Target, a DUF429 domain-containing protein: MKVSENKKILITVKAYPNPNRKRGETVCCAGVDIDNRQLIRLHPVPFRDLAEHQKFRKYDIISVDCFRPSNDSRPESFSIHVPSIRILDHLDSESGTWKKRKEIVSRIPVKSMCQVIRDSSESNLSLGLVKPRDVSFEFLRRKISDPKKREEFYAQTSLLNKTKGVIEEIPLLFYYRFRCDGFEKCMGHKLSIVDWEICQAYRNWRDKYSKEELQEKIREQWLKISDTSKKDVLYFVGNMNRFRNTFLILGVFYPTKT

Starting nanobody, numbered sequentially along the chain: QWQLVESGGGLVQAGGSLRLSCTASGFSIEVYLMGWYRQTAGNEREWVAFIDENGITDYADSVKGRFTISRDNAKNTVYLQMNSLKPEDTAVYYCAAVDILNEEPSHWGQGTPVTVSS

Predicted structure:
């Protein structure tokens, strides 16, 4: 029997939903365990199936009963008791200054991406907070499944999941390229952006722009978010459970410089 | 018509080497995380090696130091170099493409058998 612990978490990460025929749709969430001053991963979260009063946003403070997962040995990973989710507060952007958000996030040491990679191999570290420089943005178009066939493939679990159907596949992959701030020997990094927000921007804008215009609008917005001349940019990064050497950008922290 | 086709399997003496190849048709491997899995009779498939779209690799503990995965995006091909083979490496080896947005393989090859004799 696993021992649970109630945790207060500032949510800083919500990844795009992943459908699954056996477990149903899941969302990987992460943030700051406020009392323990550590990054924490919550997975699985059946986010679209949560009750409306439990549907937290990024930068909500939640409480939730957490326990160690049986299938994920990463030190920051926890499973949750879904009925225990409570939304306690929301930290707004304060006109882009993010003062209250900074007070909590600053409890987490900033590392170089190079150091995060080393820590992962040496100590199984799986989450990090990194400061980029020389940021550029790339995207690649990918072929996606026929929506009707995809819906049929996942429909076998629809009675158990109670979702609004399978989440839309996004025909683009998005990446930041960057170097570690303050380390001249860094050879650079290219990490995929899996934050729900960039996928949602695609979904919201696809009816407003041509395919080429849409890609450029996303590029412009995500370069603006990561403009290190105007923002104190940090990336929440995390690896994949089955592919521990592969890190992803889970979220961007981008308060305006004061 | 999305296909992965493995080749290079066969019979080899313990201590020997084999190089497996996996060529994709109908899609580009450039945007996929590519992996090798293996399966013995009566058991589930197990992960062996992985290479992401940037060339970063990882290996199961049982093969570290002996196996090397690589990719050639221009040839749409991923390779598994298997050295210092042991009888316990005997299995059917499968190539798989894993979508970065999911952790499950979306495309599988048909497999290529490898037998390592003592």
């Amino acid at each position: 029997m696993k021992v649970s612990e109630n945790k207060k978490i500032l949510i800083t990460v919500k990844a795009y939903p992943n459908p699954n025929r056996k477990r149903g749709e899941t969302v990987c969430c992460a943030g700051v365990d406020i009392d323990n001053r550590q990054l924490i991963r919550l997975h699985p979260v059946p986010f679209r199936d949560l009750a409306e009063h439990q549907k937290f946003r990024k930068y909500d403070i939640i409480s939730v009963d957490c326990f160690r997962p049986s299938n994920d040995s990463r030190p920051e990973s926890f499973s949750i008791h879904v009925p225990s989710i409570r939304i306690l507060d929301h930290l707004d952007s304060e006109s882009g200054t993010w003062k209250k958000r900074k007070e909590i996030v600053s409890r987490i040491p900033v590392k170089s991406m190079c150091q995060v990679i080393r820590d992962s191999s040496e100590s199984n570290l799986s989450l990090g907070l990194v400061k980029p420089r020389d940021v550029s943005f790339e995207f690649l178009r990918r072929k996606i499944s026929d929506p009707k066939k995809r819906e049929e493939f996942y429909a076998q679990t629809s009675l158990l999941n109670k979702t609004k159907g399978v989440i839309e596949e996004i025909p683009l992959l998005f990446y930041y390229r960057f170097r570690c701030d303050g380390f001249e020997k860094c050879m650079g990094h290219k990490l995929s952006i899996v934050d729900w927000e960039i996928c949602q921007a695609y979904r919201n804008w696809r009816d407003k722009y041509s395919k080429e215009e849409l890609q450029e609008k996303i590029r412009e917005q995500w370069l603006k978010i990561s403009d290190t001349s105007k923002k104190d940019v940090l990336y929440f990064v995390g690896n994949m459970n089955r592919f521990r050497n592969t890190f992803l950008i889970l979220g961007v922290f981008y308060p305006t410089k004061t | 018509q999305w296909q992965l086709v493995e080749s290079g399997g066969g019979l080899v003496q313990a201590g020997g080497s084999l190089r497996l190849s996996c060529t994709a048709s109908g899609f580009s491997i450039e945007v996929y995380l590519m992996g090798w899995y293996r399966q013995t009779a009566g058991n589930e498939r197990e992960w062996v090696a992985f290479i992401d779209e940037n060339g970063i690799t990882d290996y199961a503990d049982s093969v570290k130091g002996r196996f090397t995965i690589s990719r050639d995006n221009a040839k749409n091909t991923v390779y598994l170099q298997m050295n210092s083979l042991k009888p316990e490496d005997t299995a059917v080896y499968y190539c798989a493409a894993v979508d970065i947005l999911n952790e499950e393989p979306s495309h599988w090859g048909q497999g290529t058998p490898v037998t390592v004799s003592s």

All structures and effects on binding described here are computed predictions, not measurements.

## Round 1: E53F and E103D

Problem: What happens when the starting nanobody takes E53F in CDR2 and E103D in CDR3?

Solution: Predicted affinity holds about steady, and the starting design remains the parent. Phe53 loses glutamate's hydrogen bond to target Tyr175 but rests against both Tyr175 and Lys190. The shorter Asp103 gives up target Met240 and a hydrogen bond to the Asn241 backbone. Gains elsewhere, including a salt bridge from binder Glu30 to target Lys190, may compensate.

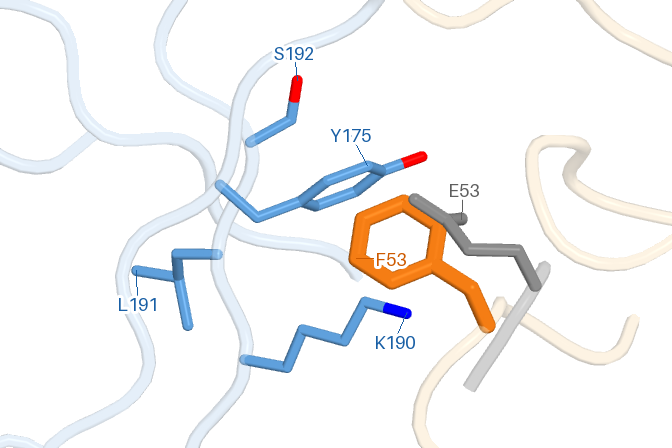
E53F near target Tyr175 and Lys190, with the old side chain gray, the new one orange and target residues blue. In every panel, a dashed line is a polar contact in that particular model; only those that persist from model to model count as bonds in the text.

## Round 2: D52E and D99G

Problem: How does the binder fare with D52E in CDR2 and D99G in CDR3?

Solution: Predicted affinity decreases sharply. In the parent, Asp52 hydrogen-bonds to target Thr246 and Asp99 forms a salt bridge with target Arg142. Glycine cannot keep that bridge, but the variant has no reliable bound model to show which substitution matters.

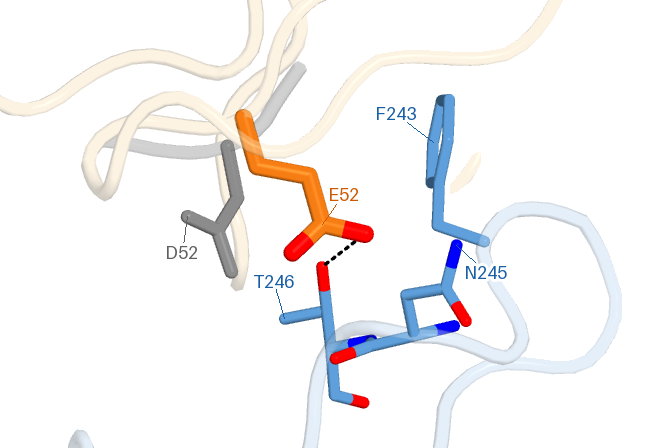
D52E beside target Phe243, Asn245 and Thr246.

## Round 3: L33V and E103S

Problem: What follows from shortening two side chains, with L33V in CDR1 and E103S?

Solution: The pair decreases predicted affinity. The parent's Leu33 and Glu103 both touch target Met240, and Leu33 also meets target Phe243. Shorter replacements might not reach, though their placement is uncertain.

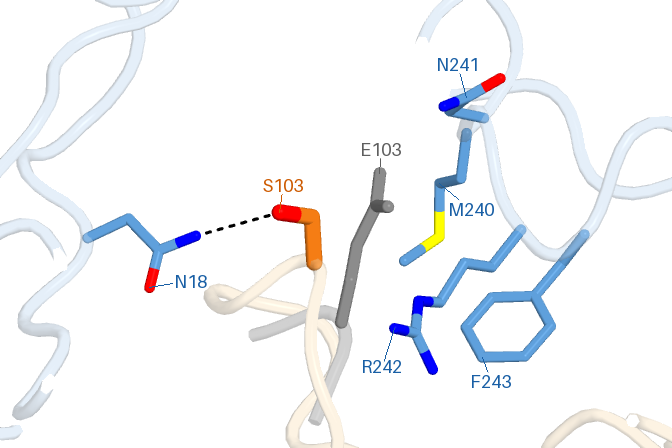
E103S near target Met240, Asn241 and Arg242.

## Round 4: N102Y and E103I

Problem: Suppose CDR3 becomes more hydrophobic through N102Y and E103I. Which way does predicted affinity move?

Solution: It decreases. The parent's Asn102 only grazes the target, while Glu103 hydrogen-bonds to the backbone of target Asn241. An isoleucine side chain cannot do that, a possible cost, although this complex is not modelled with confidence.

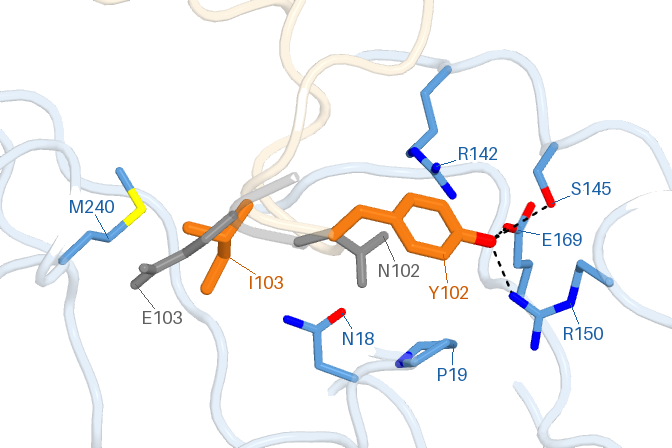
N102Y and E103I with target Asn18, Pro19 and Met240.

## Round 5: L33M and N54R

Problem: What about L33M together with N54R in CDR2?

Solution: Predicted affinity decreases. The parent's Asn54 lies against target Lys190 and hydrogen-bonds to its backbone. Arginine could bring like charges together here, but no dependable pose supports that inference or clears the methionine.

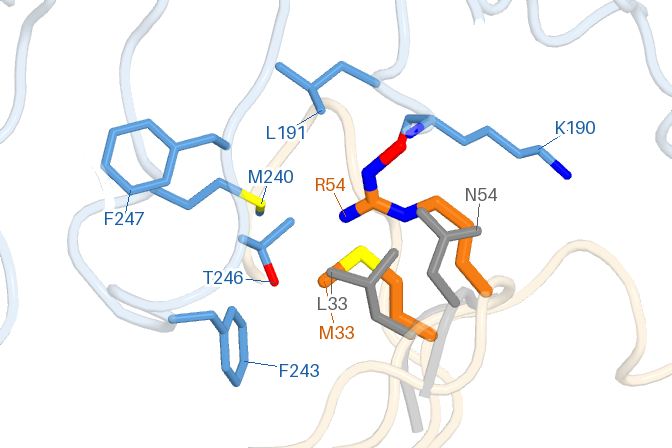
L33M and N54R with target Lys190, Met240 and Phe243.

## Round 6: V31W

Problem: What does a large aromatic side chain do in CDR1, through V31W alone?

Solution: It decreases predicted affinity. Val31 sits against target Leu140, Arg142 and Leu173, and tryptophan loses the Arg142 contact. Binder Glu103 also loses its hydrogen bond to target Asn241, suggesting that the extra bulk shifts the fit.

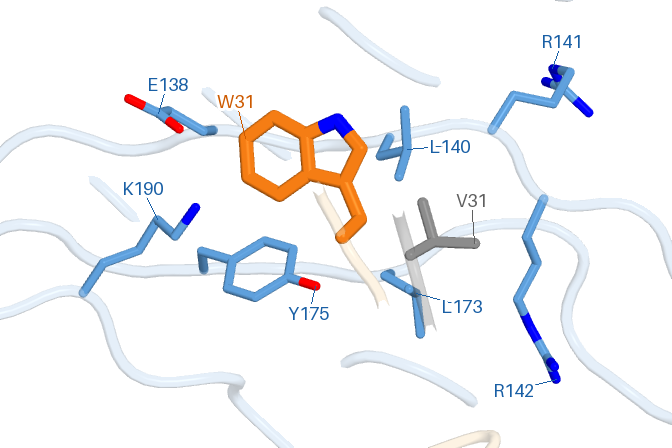
V31W among target Leu140, Arg142 and Leu173.

## Round 7: N54W and I56Y

Problem: How does CDR2 respond to the aromatic pair N54W and I56Y?

Solution: The decrease in predicted affinity is large. Binder Asn54 and Ile56 originally meet target Lys190 and Asn245, respectively. The rings may crowd that surface, although no trustworthy pose emerges to show it.

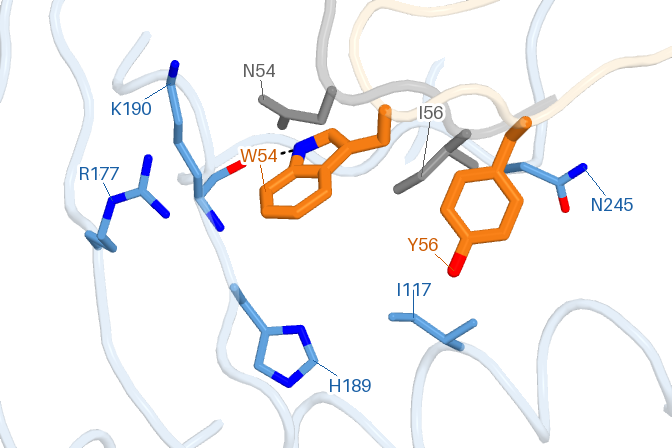
N54W and I56Y near target Lys190 and Asn245.

## Round 8: L33N and N54V

Problem: L33N makes a CDR1 position polar, and N54V makes a CDR2 position nonpolar. What is the net effect?

Solution: Predicted affinity increases greatly, and this becomes the parent. Val54 trades asparagine's hydrogen bond for packing against target Tyr175 as well as Lys190, whose ring and aliphatic stem plausibly suit a compact hydrophobe. Asn33 largely withdraws from leucine's contacts with target Met240 and Phe243. Meanwhile, binder framework Trp47 reaches Phe243, and binder Glu103 adds a hydrogen bond to the target's Arg242 backbone. Neither substitution can be credited alone.

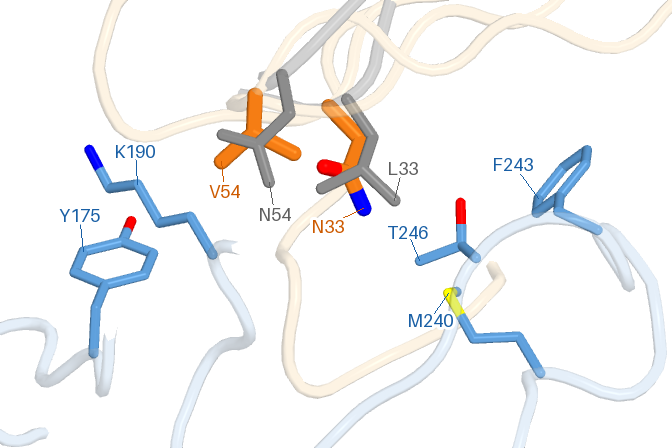
N54V and L33N with target Tyr175, Lys190, Met240 and Phe243.

## Round 9: F50M and E104L

Problem: How does the new parent take F50M in CDR2 and E104L in CDR3?

Solution: Predicted affinity decreases steeply, and the binding mode becomes uncertain. The parent's Phe50 rests against target Phe243, whereas its Glu104 only skims target Lys22 and Arg242. Lost aromatic packing is one plausible cause, and lost negative charge near those basic residues is another.

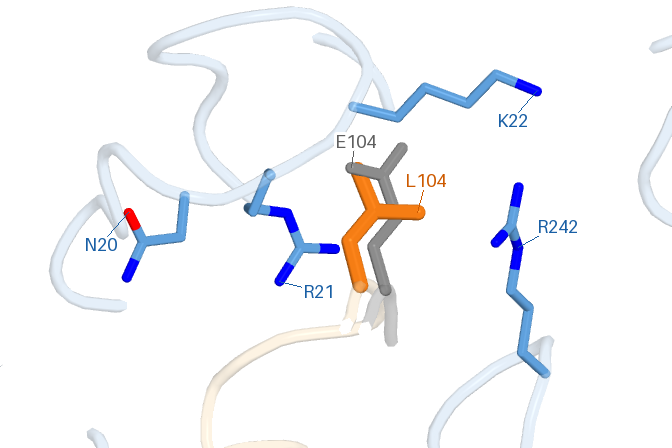
E104L near target Lys22 and Arg242.

## Round 10: L101K

Problem: Does a positive charge in CDR3, from L101K, make a difference?

Solution: Predicted affinity is essentially unchanged, so leucine stays. Either residue touches target Val194 and hydrogen-bonds through its own backbone to target Asn18. Lysine's aliphatic stem apparently stands in for leucine.

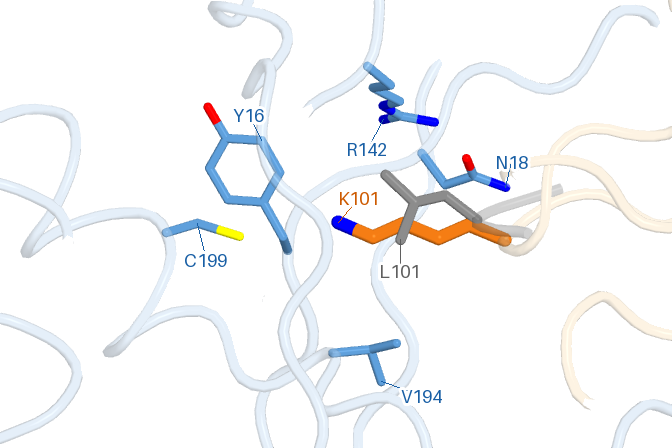
L101K beside target Asn18 and Val194.

## Round 11: N33W and E103W

Problem: What comes of placing tryptophan in both CDR1 and CDR3, with N33W and E103W?

Solution: Predicted affinity decreases greatly. Unlike Asn33, Trp33 packs broadly, against target Met240, Phe243, Thr246 and Leu248. Trp103 finds target Cys28, Met240 and Leu248 but forfeits glutamate's hydrogen bonds to the Asn241 and Arg242 backbone. The added packing seems a poor exchange for those bonds.

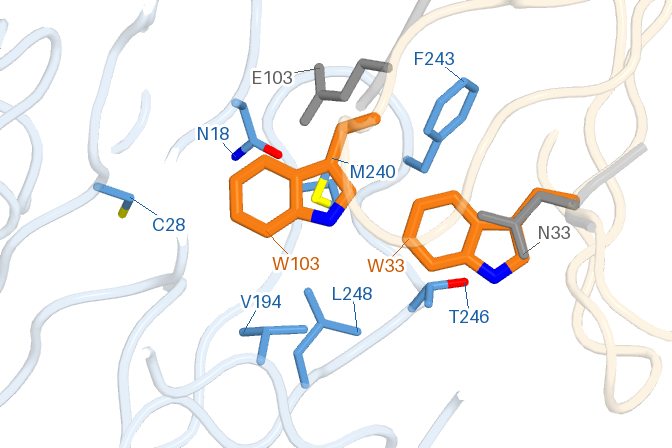
E103W and N33W among target Cys28, Met240, Phe243 and Leu248.

## Round 12: E53D and V54D

Problem: E53D and V54D put neighbouring aspartates in CDR2. What is the result?

Solution: Together they decrease predicted affinity. Asp53 preserves glutamate's hydrogen bond and packing with target Tyr175. Asp54 stays against target Lys190 but loses valine's contact with Tyr175, making position 54 the likelier cause.

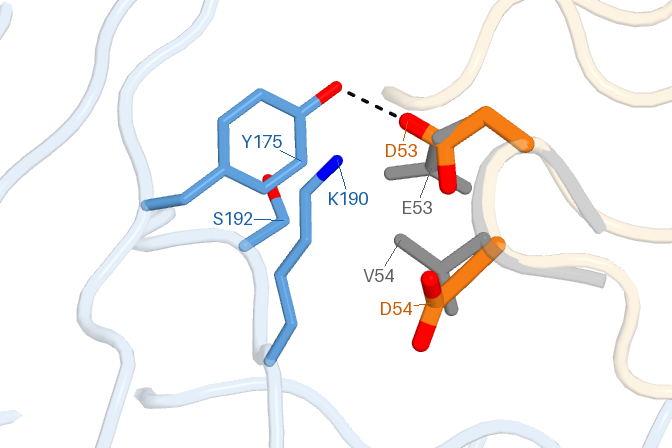
E53D and V54D beside target Tyr175, Lys190 and Ser192.

## Round 13: V31W and D58N

Problem: What happens when V31W is tried on the current parent, alongside D58N in CDR2?

Solution: Predicted affinity increases, and both substitutions are carried forward. Trp31 keeps valine's contacts with target Leu140 and Arg142, exchanges Leu173 for Lys143, and hydrogen-bonds to the Arg141 backbone. Where Asp58 simply touched target Asn245, Asn58 also meets Phe243 and hydrogen-bonds to Thr246 and the backbone of Arg244 and Asn245, perhaps because an amide can donate as well as accept. The contrast with round 6 could reflect D58N, the different parent, or both.

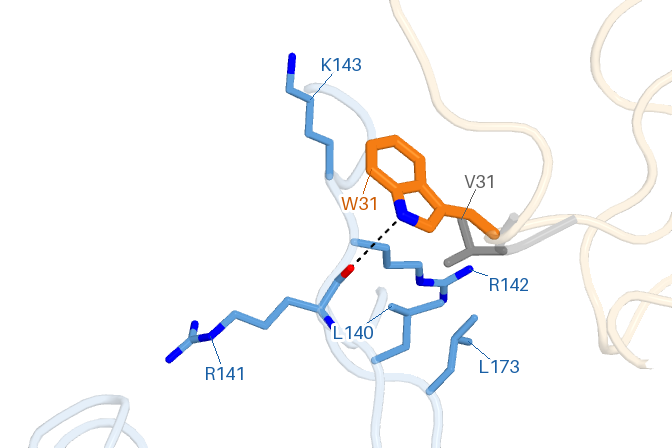
V31W with target Leu140, Arg141, Arg142 and Lys143.

## Round 14: E53D

Problem: What does E53D do by itself?

Solution: It increases predicted affinity, giving a new parent. In round 13, binder Glu53 switches its hydrogen bond from target Tyr175 to Ser192. The shorter aspartate restores the Tyr175 bond and keeps the packing, which seems to outweigh a lost salt bridge between binder Glu104 and target Arg242. This also points toward V54D as the liability in round 12.

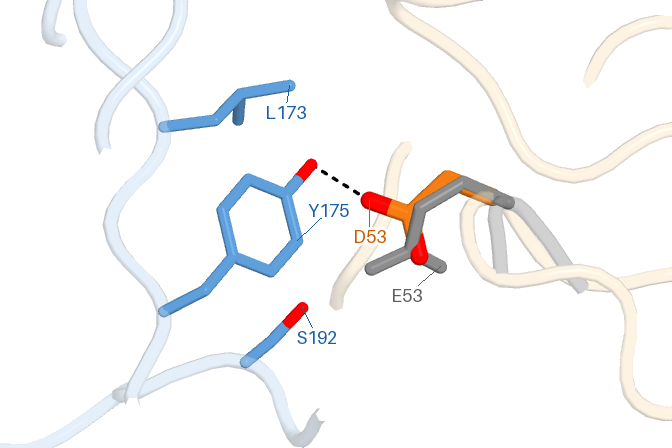
E53D near target Leu173, Tyr175 and Ser192.

## Round 15: E103H

Problem: How does the single CDR3 substitution E103H compare with the parent?

Solution: A large decrease in predicted affinity follows, so glutamate stays. Glu103 lies along target Met240 through Phe243 and hydrogen-bonds to the Asn241 and Arg242 backbone. Histidine retains only the Met240 contact, suggesting that the carboxylate anchors the binder to this loop.

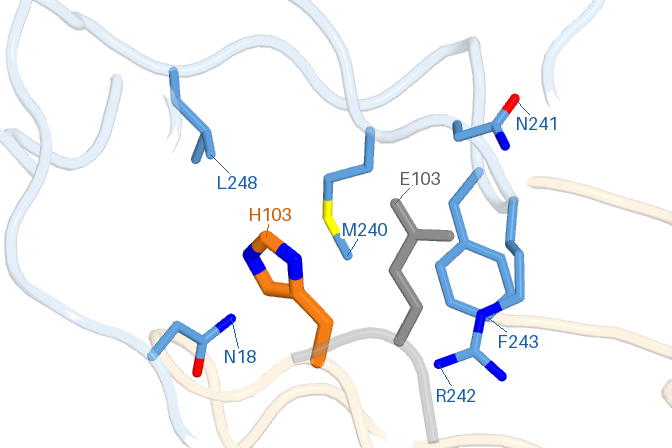
E103H beside target Met240, Asn241, Arg242 and Phe243.

## The resulting design

The best design comes from round 14 and carries V31W, L33N, E53D, N54V and D58N. Its predicted affinity is far above that of the start, and its interface is modelled with confidence.

Final sequence: QWQLVESGGGLVQAGGSLRLSCTASGFSIEWYNMGWYRQTAGNEREWVAFIDDVGITNYADSVKGRFTISRDNAKNTVYLQMNSLKPEDTAVYYCAAVDILNEEPSHWGQGTPVTVSS

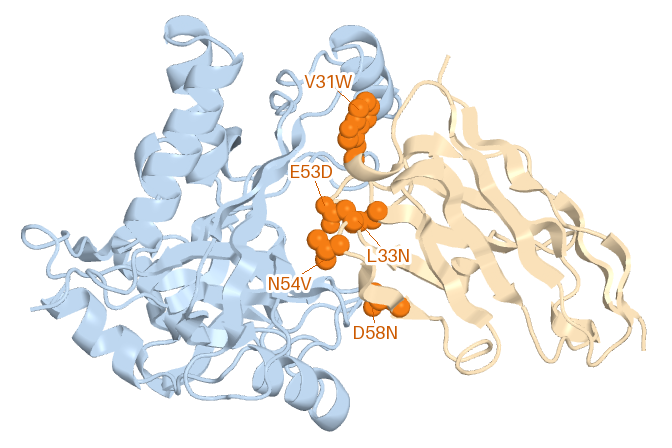
The final complex, with the target pale blue, the binder pale orange and side chains that differ from the start as orange spheres.

## What this target wants

Along target Met240 to Thr246, the predictions favor hydrogen-bonding partners: binder Glu103 most clearly, with Asn58 and Asp52. The binder's aromatic Trp47 and Phe50 complement these by packing against target Phe243. Near target Tyr175 and Lys190, the favored pairing is a short acid at binder position 53 and a compact hydrophobe at 54.

Binder Trp31 and Asn33 belong to the favored design, but each arrives with a partner substitution, and V31W alone decreases the starting design's predicted affinity. Position 101 accepts leucine or lysine.

The predictions argue against replacing Glu103, although aspartate is tolerated early alongside E53F. Less firmly, since the evidence comes from paired substitutions, they disfavor bulky or charged residues at 54, tryptophan at 33, and disturbing binder Phe50, Asp52 or Asp99.